Student: How does an antibody grip a largely helical surface where small alanines lie among leucines and aromatic rings, with a few charges scattered between? That is the problem posed by the HxsD-like protein from an unclassified Butyrivibrio.

The target, possibly a single domain, is: MNNSVALTKKFYDKSSILAAIAAYKGFANIKMDENHEYYICTVVSSKPDPQLVLKEFSNYVLGLMNL

The starting Fv is: VH: QVQLVQSGSELKKPGASVKVSCKASGYTFTDFFIHWVRQAPGQGLEWMGWIMARSGWTTYADDFKGRFVFSLDTSVSTAYLQISSLKAEDTAVYYCARLVPPSRTGDYWGQGTLVTVSS VL: DIVMTQSPLSLPVTPGEPASISCKSSQSVELEDYGENFLAWYLQKPGQSPQLLIYWASNRASGVPDRFSGSGSGTDFTLKISRVEAEDVGVYYCKQELGLPAFGQGTKLEIK

This is the structural model for those sequences.
């Protein structure tokens, strides 16, 4: 029931997530929390649909990691 | 190699419109934003806004809300800047760029398009 | 919105001498709770498109000589060139990248 995605620390790097959060501030406020296995990214507020934002955000993070 | 190639210079009269193109190659166009940046003659760089190449979502800087419109044709990996109701103060070089925010590596700029508006 | 202020706006330098450029933001460019400073430096050489020098306040972009260094945090940032060379002539811009980007006014570096 939340607008969140869990990104496994095994594959995702923190710096790419932070870069994406900063970039997406034009569309959404996204907060990152973490536990020992995951980065948990939550859309706190957004102009577009939060679920669509999470999909676009996740794709953007992967794009950054592939640079 | 990543390249952004812009359309050629334009000479326009006040009140006309112009559409600058920015063709991208060498990367997955839909993965990143295209930024637009203005530089008036002898002046500094002004960030105009961006468009997300997959979704078409746009954000405009406050000074560029109105007569400035970003658009895309993803079938040819091309971004566009349209400026309507041209004014003399719109005379500038307009750059497109793939700026990976934050600007880590992989920043690529087009060569710039001079738009001259004279009465 | 965040306003970026550079000083000096004009910087004549003798070749071989150091140069220093200041950039101040009207608000912190640190991403809340995460510690990263979203501040970049660019050089625009005469007749060219801008090129990235420094990202995240202090990291040199690929291919940038180590005579360029960036420092600072929060609202105050500095670009230093340890020994200016003729090829360093151009206009230097800071840019904040936290949310909606904004450029400083530019600092024109010239050989005197």
């Amino acid at each position: 029931m939340n607008n969140s995605v869990a990104l496994t620390k095994k594959f995702y790097d923190k710096s790419s997530i932070l870069a994406a959060i900063a970039a997406y501030k034009g569309f959404a406020n996204i907060k990152m929390d973490e536990n020992h296995e995951y980065y948990i990214c939550t859309v706190v507020s957004s102009k577009p649909d939060p679920q669509l934002v999470l999909k676009e955000f996740s794709n953007y993070v992967l794009g950054l990691m592939n640079l | 190699q990543v390249q952004l190639v812009q359309s050629g210079s334009e000479l326009k009269k006040p009140g006309a419109s112009v559409k600058v193109s920015c063709k991208a190659s060498g990367y997955t166009f839909t993965d990143f934003f295209i930024h637009w940046v203005r530089q008036a003659p002898g002046q500094g760089l002004e960030w105009m806004g961006w468009i997300m190449a997959r979704s078409g979502w746009t954000t405009y800087a406050d000074d560029f809300k109105g007569r400035f419109v970003f658009s895309l044709d993803t079938s040819v990996s091309t971004a566009y800047l349209q400026i309507s109701s041209l004014k003399a103060e719109d005379t500038a070089v307009y750059y497109c760029a793939r700026l990976v925010p934050p600007s880590r590596t992989g920043d690529y700029w087009g060569q710039g398009t001079l738009v001259t508006v004279s009465s | 919105d965040i306003v970026m202020t550079q000083s000096p706006l004009s910087l004549p330098v003798t070749p071989g001498e150091p140069a220093s450029i200041s950039c101040k933001s009207s608000q912190s460019v640190e991403l809340e709770d995460y510690g990263e400073n979203f501040l970049a430096w660019y050089l625009q050489k005469p007749g060219q498109s801008p090129q990235l020098l420094i990202y995240w306040a202090s990291n040199r972009a690929s291919g940038v000589p180590d005579r360029f260094s960036g420092s600072g945090s929060g609202t105050d940032f500095t670009l230093k060139i340890s020994r200016v060379e003729a090829e360093d002539v151009g206009v230097y811009y800071c840019k904040q990248e936290l949310g909606l980007p904004a450029f400083g006014q530019g600092t024109k570096l010239e050989i005197k």

Tutor: It has to fit nonpolar shapes together without stranding polar groups. Every structure and outcome here is computed, not measured. Numbering runs sequentially along each chain; antibody residues carry VH or VL, and all others are the target's.

Student: Is VH p.Arg54Glu, in CDR-H2, harmful or helpful?

Tutor: Harmful, the prediction says. Arginine lies against Glu56, whereas glutamate only grazes Asn59, and VH Trp57 loses Val53 and Glu56. Repulsion between like charges is a plausible cause.

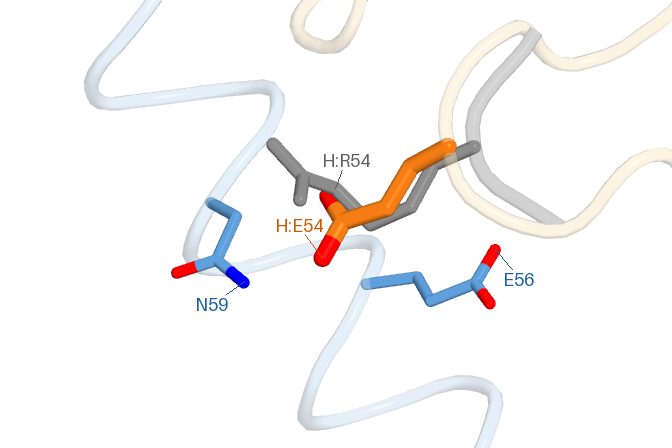
VH p.Arg54Glu near Glu56 and Asn59, with the old side chain gray, the new one orange and target residues blue. Throughout, dashed lines are the polar contacts of just the one model drawn; a bond that most other predictions lack is treated as absent in the text.

Student: Following VL p.Tyr34Phe, in CDR-L1, how does binding compare with the incumbent's?

Tutor: It is predicted to be comparable, so tyrosine stays. Both rings touch Leu18 and Met32. Phenylalanine gives up the hydrogen bond to the Met32 backbone and adds contact with Lys14, suggesting that the bond is dispensable while a ring remains.

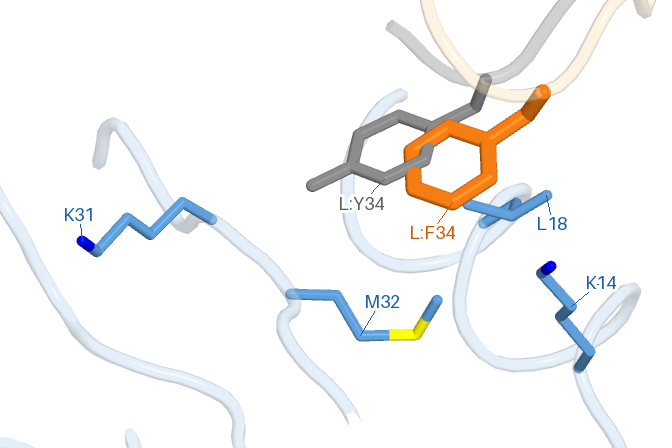
VL p.Tyr34Phe with Lys14, Leu18, Lys31 and Met32.

Student: Would VH p.Trp57Lys, in CDR-H2, mature affinity?

Tutor: No, it erodes predicted affinity. Tryptophan spreads across Phe27, Pro48, Leu52, Val53 and Glu56, while lysine finds no lasting partner. A thin, charged chain probably cannot replace a broad ring on this mostly nonpolar patch.

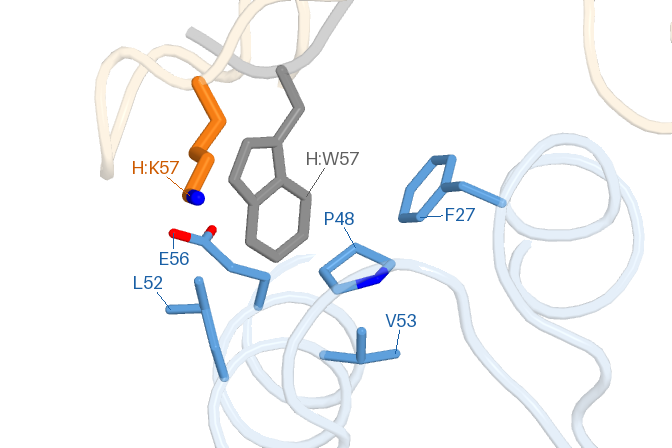
VH p.Trp57Lys with Phe27, Pro48, Leu52, Val53 and Glu56.

Student: How does the VH p.Arg98Glu mutant stack up against the incumbent?

Tutor: Roughly level in the model, and it is not kept. This CDR-H3 arginine only brushes Leu67, and glutamate makes no steady contact. The position seems too peripheral for charge reversal to matter much, although VH Arg104 loses its hydrogen bond to Ser16.

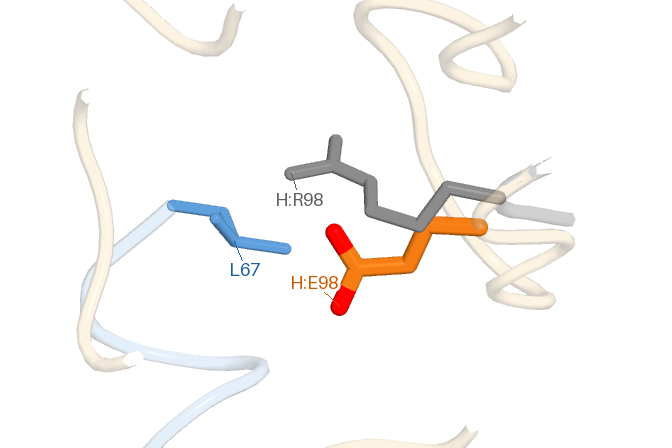
VH p.Arg98Glu beside Leu67.

Student: Does VH p.Pro102Leu, in CDR-H3, harm or help?

Tutor: It helps predicted binding, and this mutant becomes the incumbent. Proline touches Ala19; leucine keeps that contact and extends to Ser15 and Ser16. These small helical residues presumably leave room for a longer nonpolar side chain to cover more surface.

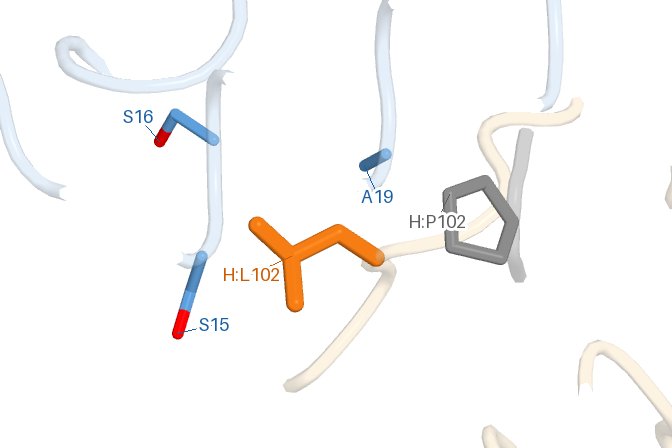
VH p.Pro102Leu with Ser15, Ser16 and Ala19, the old binder laid onto the new pose.

Student: After VH p.Leu102Ile, how does binding compare?

Tutor: About equal in the prediction, so leucine stays. Isoleucine covers the same Ser15, Ser16 and Ala19 and also reaches Leu64. Nonpolar bulk appears to matter more than where the chain branches.

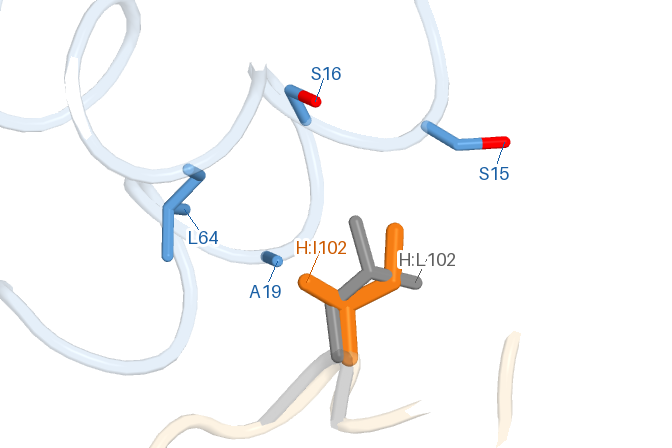
VH p.Leu102Ile with Ser15, Ser16, Ala19 and Leu64.

Student: Is VH p.Phe33Thr, in CDR-H1, an affinity-maturing change?

Tutor: No, computed affinity stays flat, and phenylalanine remains. Its ring meets Tyr24, Phe27 and Tyr60, none of which threonine holds. VH Met52 picks up Tyr24 and Phe27, however, which may compensate.

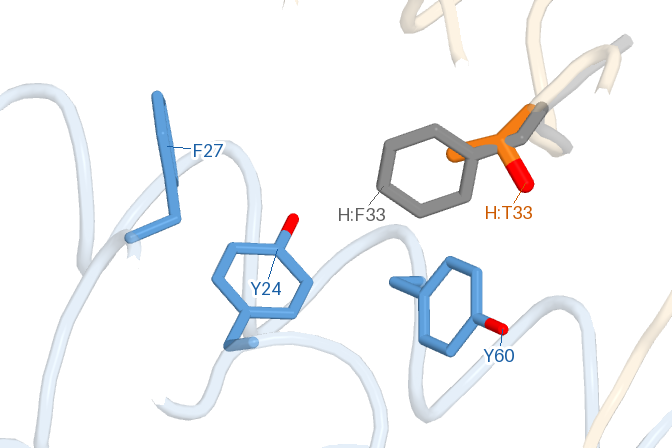
VH p.Phe33Thr with Tyr24, Phe27 and Tyr60.

Student: Where does VL p.Tyr34Lys stand against the incumbent?

Tutor: About level, by prediction, so it is not adopted. Lysine loses the packing against Met32 but keeps both the Leu18 contact and the hydrogen bond to the Met32 backbone. A long chain with a donor at its tip can apparently stand in for the ring.

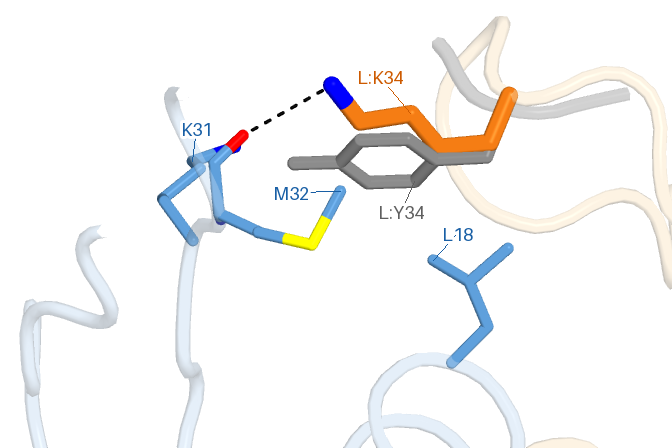
VL p.Tyr34Lys with Leu18, Lys31 and Met32.

Student: And is VL p.Tyr34Val harmful or helpful?

Tutor: Harmful, according to the model. Valine touches Lys14 and Leu18 but loses Met32 entirely, and VL Leu31 loses Ile21. Taken with phenylalanine and lysine, this suggests that the position needs to reach Met32, either by packing or by a hydrogen bond.

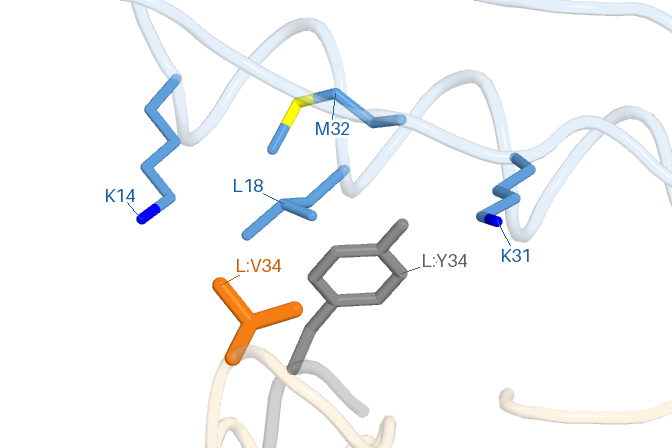
VL p.Tyr34Val with Lys14, Leu18, Lys31 and Met32.

Student: With VH p.Met52Lys, in CDR-H2, how does binding compare?

Tutor: It is predicted to be stronger, and this mutant takes over as incumbent, carrying VH Leu102 along. Methionine only skims Glu56. Lysine forms a salt bridge with it and lies against Tyr60, so it likely offers both a complementary charge and a hydrocarbon stem for the ring.

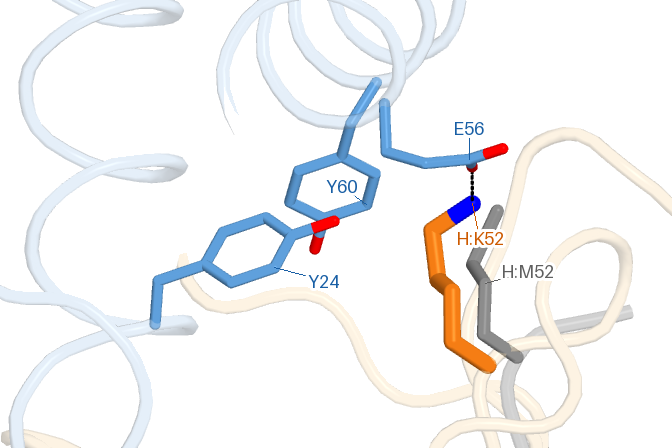
VH p.Met52Lys with Tyr24, Glu56 and Tyr60.

Student: Would VL p.Glu32Asp, in CDR-L1, count as affinity maturation?

Tutor: No, predicted affinity falls. Glutamate has no steady partner, while aspartate gains a salt bridge to Lys25; elsewhere, VH Thr105 loses Leu67. The contacts don't clearly explain the decline, but a new salt bridge is evidently no guarantee.

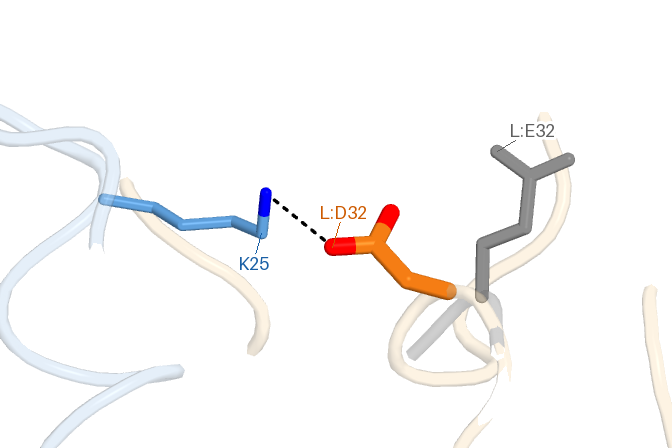
VL p.Glu32Asp near Lys25.

Student: How does VL p.Phe38Trp, also in CDR-L1, measure up?

Tutor: Far behind the incumbent in the model. Both rings contact Leu18, Ala19 and Ala22, but VH Pro101 now loses Ala23 and VH Leu102 loses Ser15. The larger ring may crowd this helix and disturb its fit against CDR-H3.

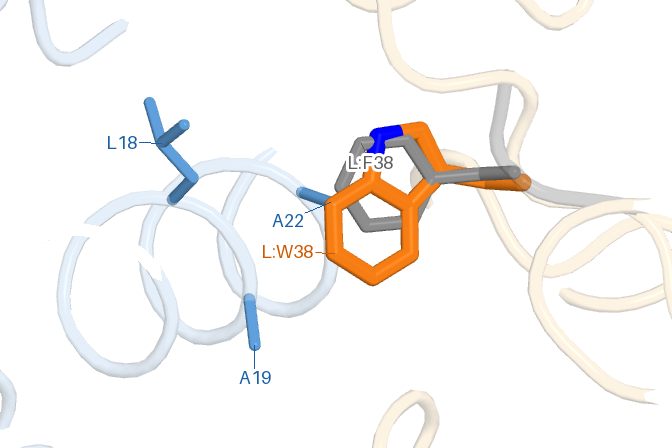
VL p.Phe38Trp with Leu18, Ala19 and Ala22.

Student: Is VH p.Val100Leu, in CDR-H3, harmful or helpful?

Tutor: Neither, as predicted, so valine stays. Valine touches Leu64 and Leu67, and leucine keeps only Leu67. Either aliphatic residue seems acceptable, with no reward for extra length.

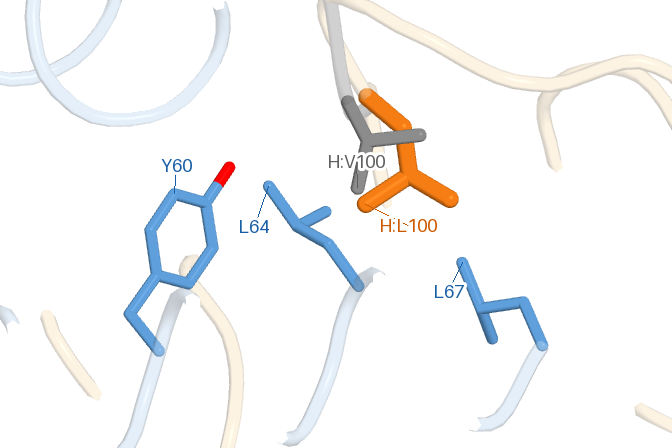
VH p.Val100Leu with Tyr60, Leu64 and Leu67.

Student: Following VH p.Phe33Tyr, how does binding compare?

Tutor: It is predicted to be far weaker. In the incumbent, phenylalanine sits against Ala23, Tyr24 and Tyr60. Tyrosine hydrogen-bonds to the Ala23 backbone and touches Phe27 and Tyr60, while VH Phe32 and VH Lys52 both lose Tyr60. Since the smaller threonine is tolerated, albeit alongside VH Met52, the trouble may be fitting an extra hydroxyl without displacing neighbors.

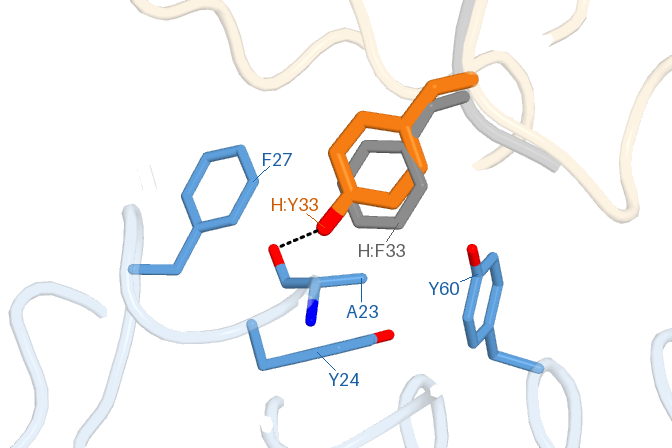
VH p.Phe33Tyr with Ala23, Tyr24, Phe27 and Tyr60.

Student: Would VH p.Leu102Thr mature affinity?

Tutor: No, it lowers the expected affinity. Leucine in this incumbent spans Ser15, Ala19 and Leu64. Threonine keeps only Ala19, much like the original proline, which supports the idea that this spot rewards nonpolar reach.

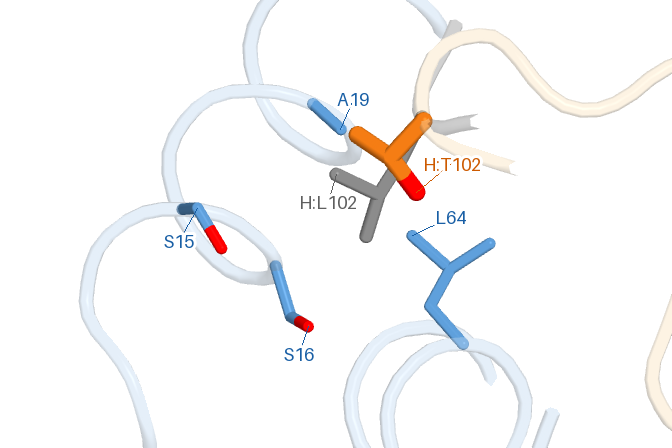
VH p.Leu102Thr with Ser15, Ser16, Ala19 and Leu64.

Student: Which design comes out best overall?

Tutor: The one carrying VH p.Pro102Leu and VH p.Met52Lys. Its predicted binding is far better than that of the starting Fv, and its interface is modelled with confidence.

Its sequence is: VH: QVQLVQSGSELKKPGASVKVSCKASGYTFTDFFIHWVRQAPGQGLEWMGWIKARSGWTTYADDFKGRFVFSLDTSVSTAYLQISSLKAEDTAVYYCARLVPLSRTGDYWGQGTLVTVSS VL: DIVMTQSPLSLPVTPGEPASISCKSSQSVELEDYGENFLAWYLQKPGQSPQLLIYWASNRASGVPDRFSGSGSGTDFTLKISRVEAEDVGVYYCKQELGLPAFGQGTKLEIK

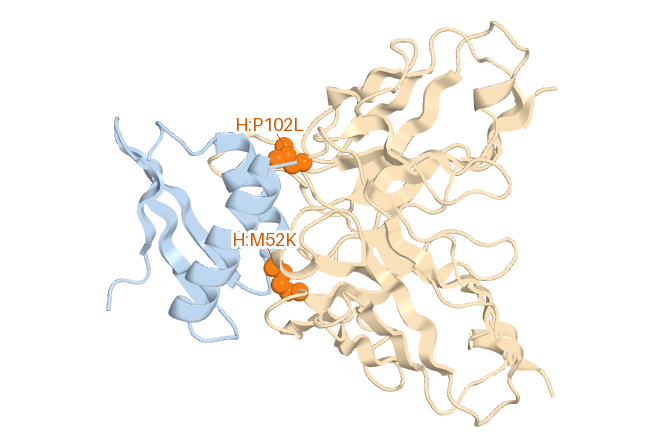
The whole final complex, with the target pale blue, the binder pale orange and side chains that differ from the start as orange spheres.

Student: So what does this target want from a binder?

Tutor: The predictions favor positive charge facing Glu56, supplied by VH Lys52 and VH Arg54, next to the broad ring of VH Trp57 on the patch around Phe27. They favor leucine or isoleucine at VH 102 over Ser15 and Ala19, phenylalanine at VL 38 against that same helix, and a side chain at VL 34 that reaches Met32. VH Phe32 and an aliphatic residue at VH 100 cover the surface around Leu64 and Leu67, though the former's importance is untested.

They disfavor an acid at VH 54, lysine at VH 57, short residues at VH 102 or VL 34, and aspartate at VL 32. Above all, they disfavor enlarging the phenylalanines at VH 33 and VL 38, where the fit appears to leave little room.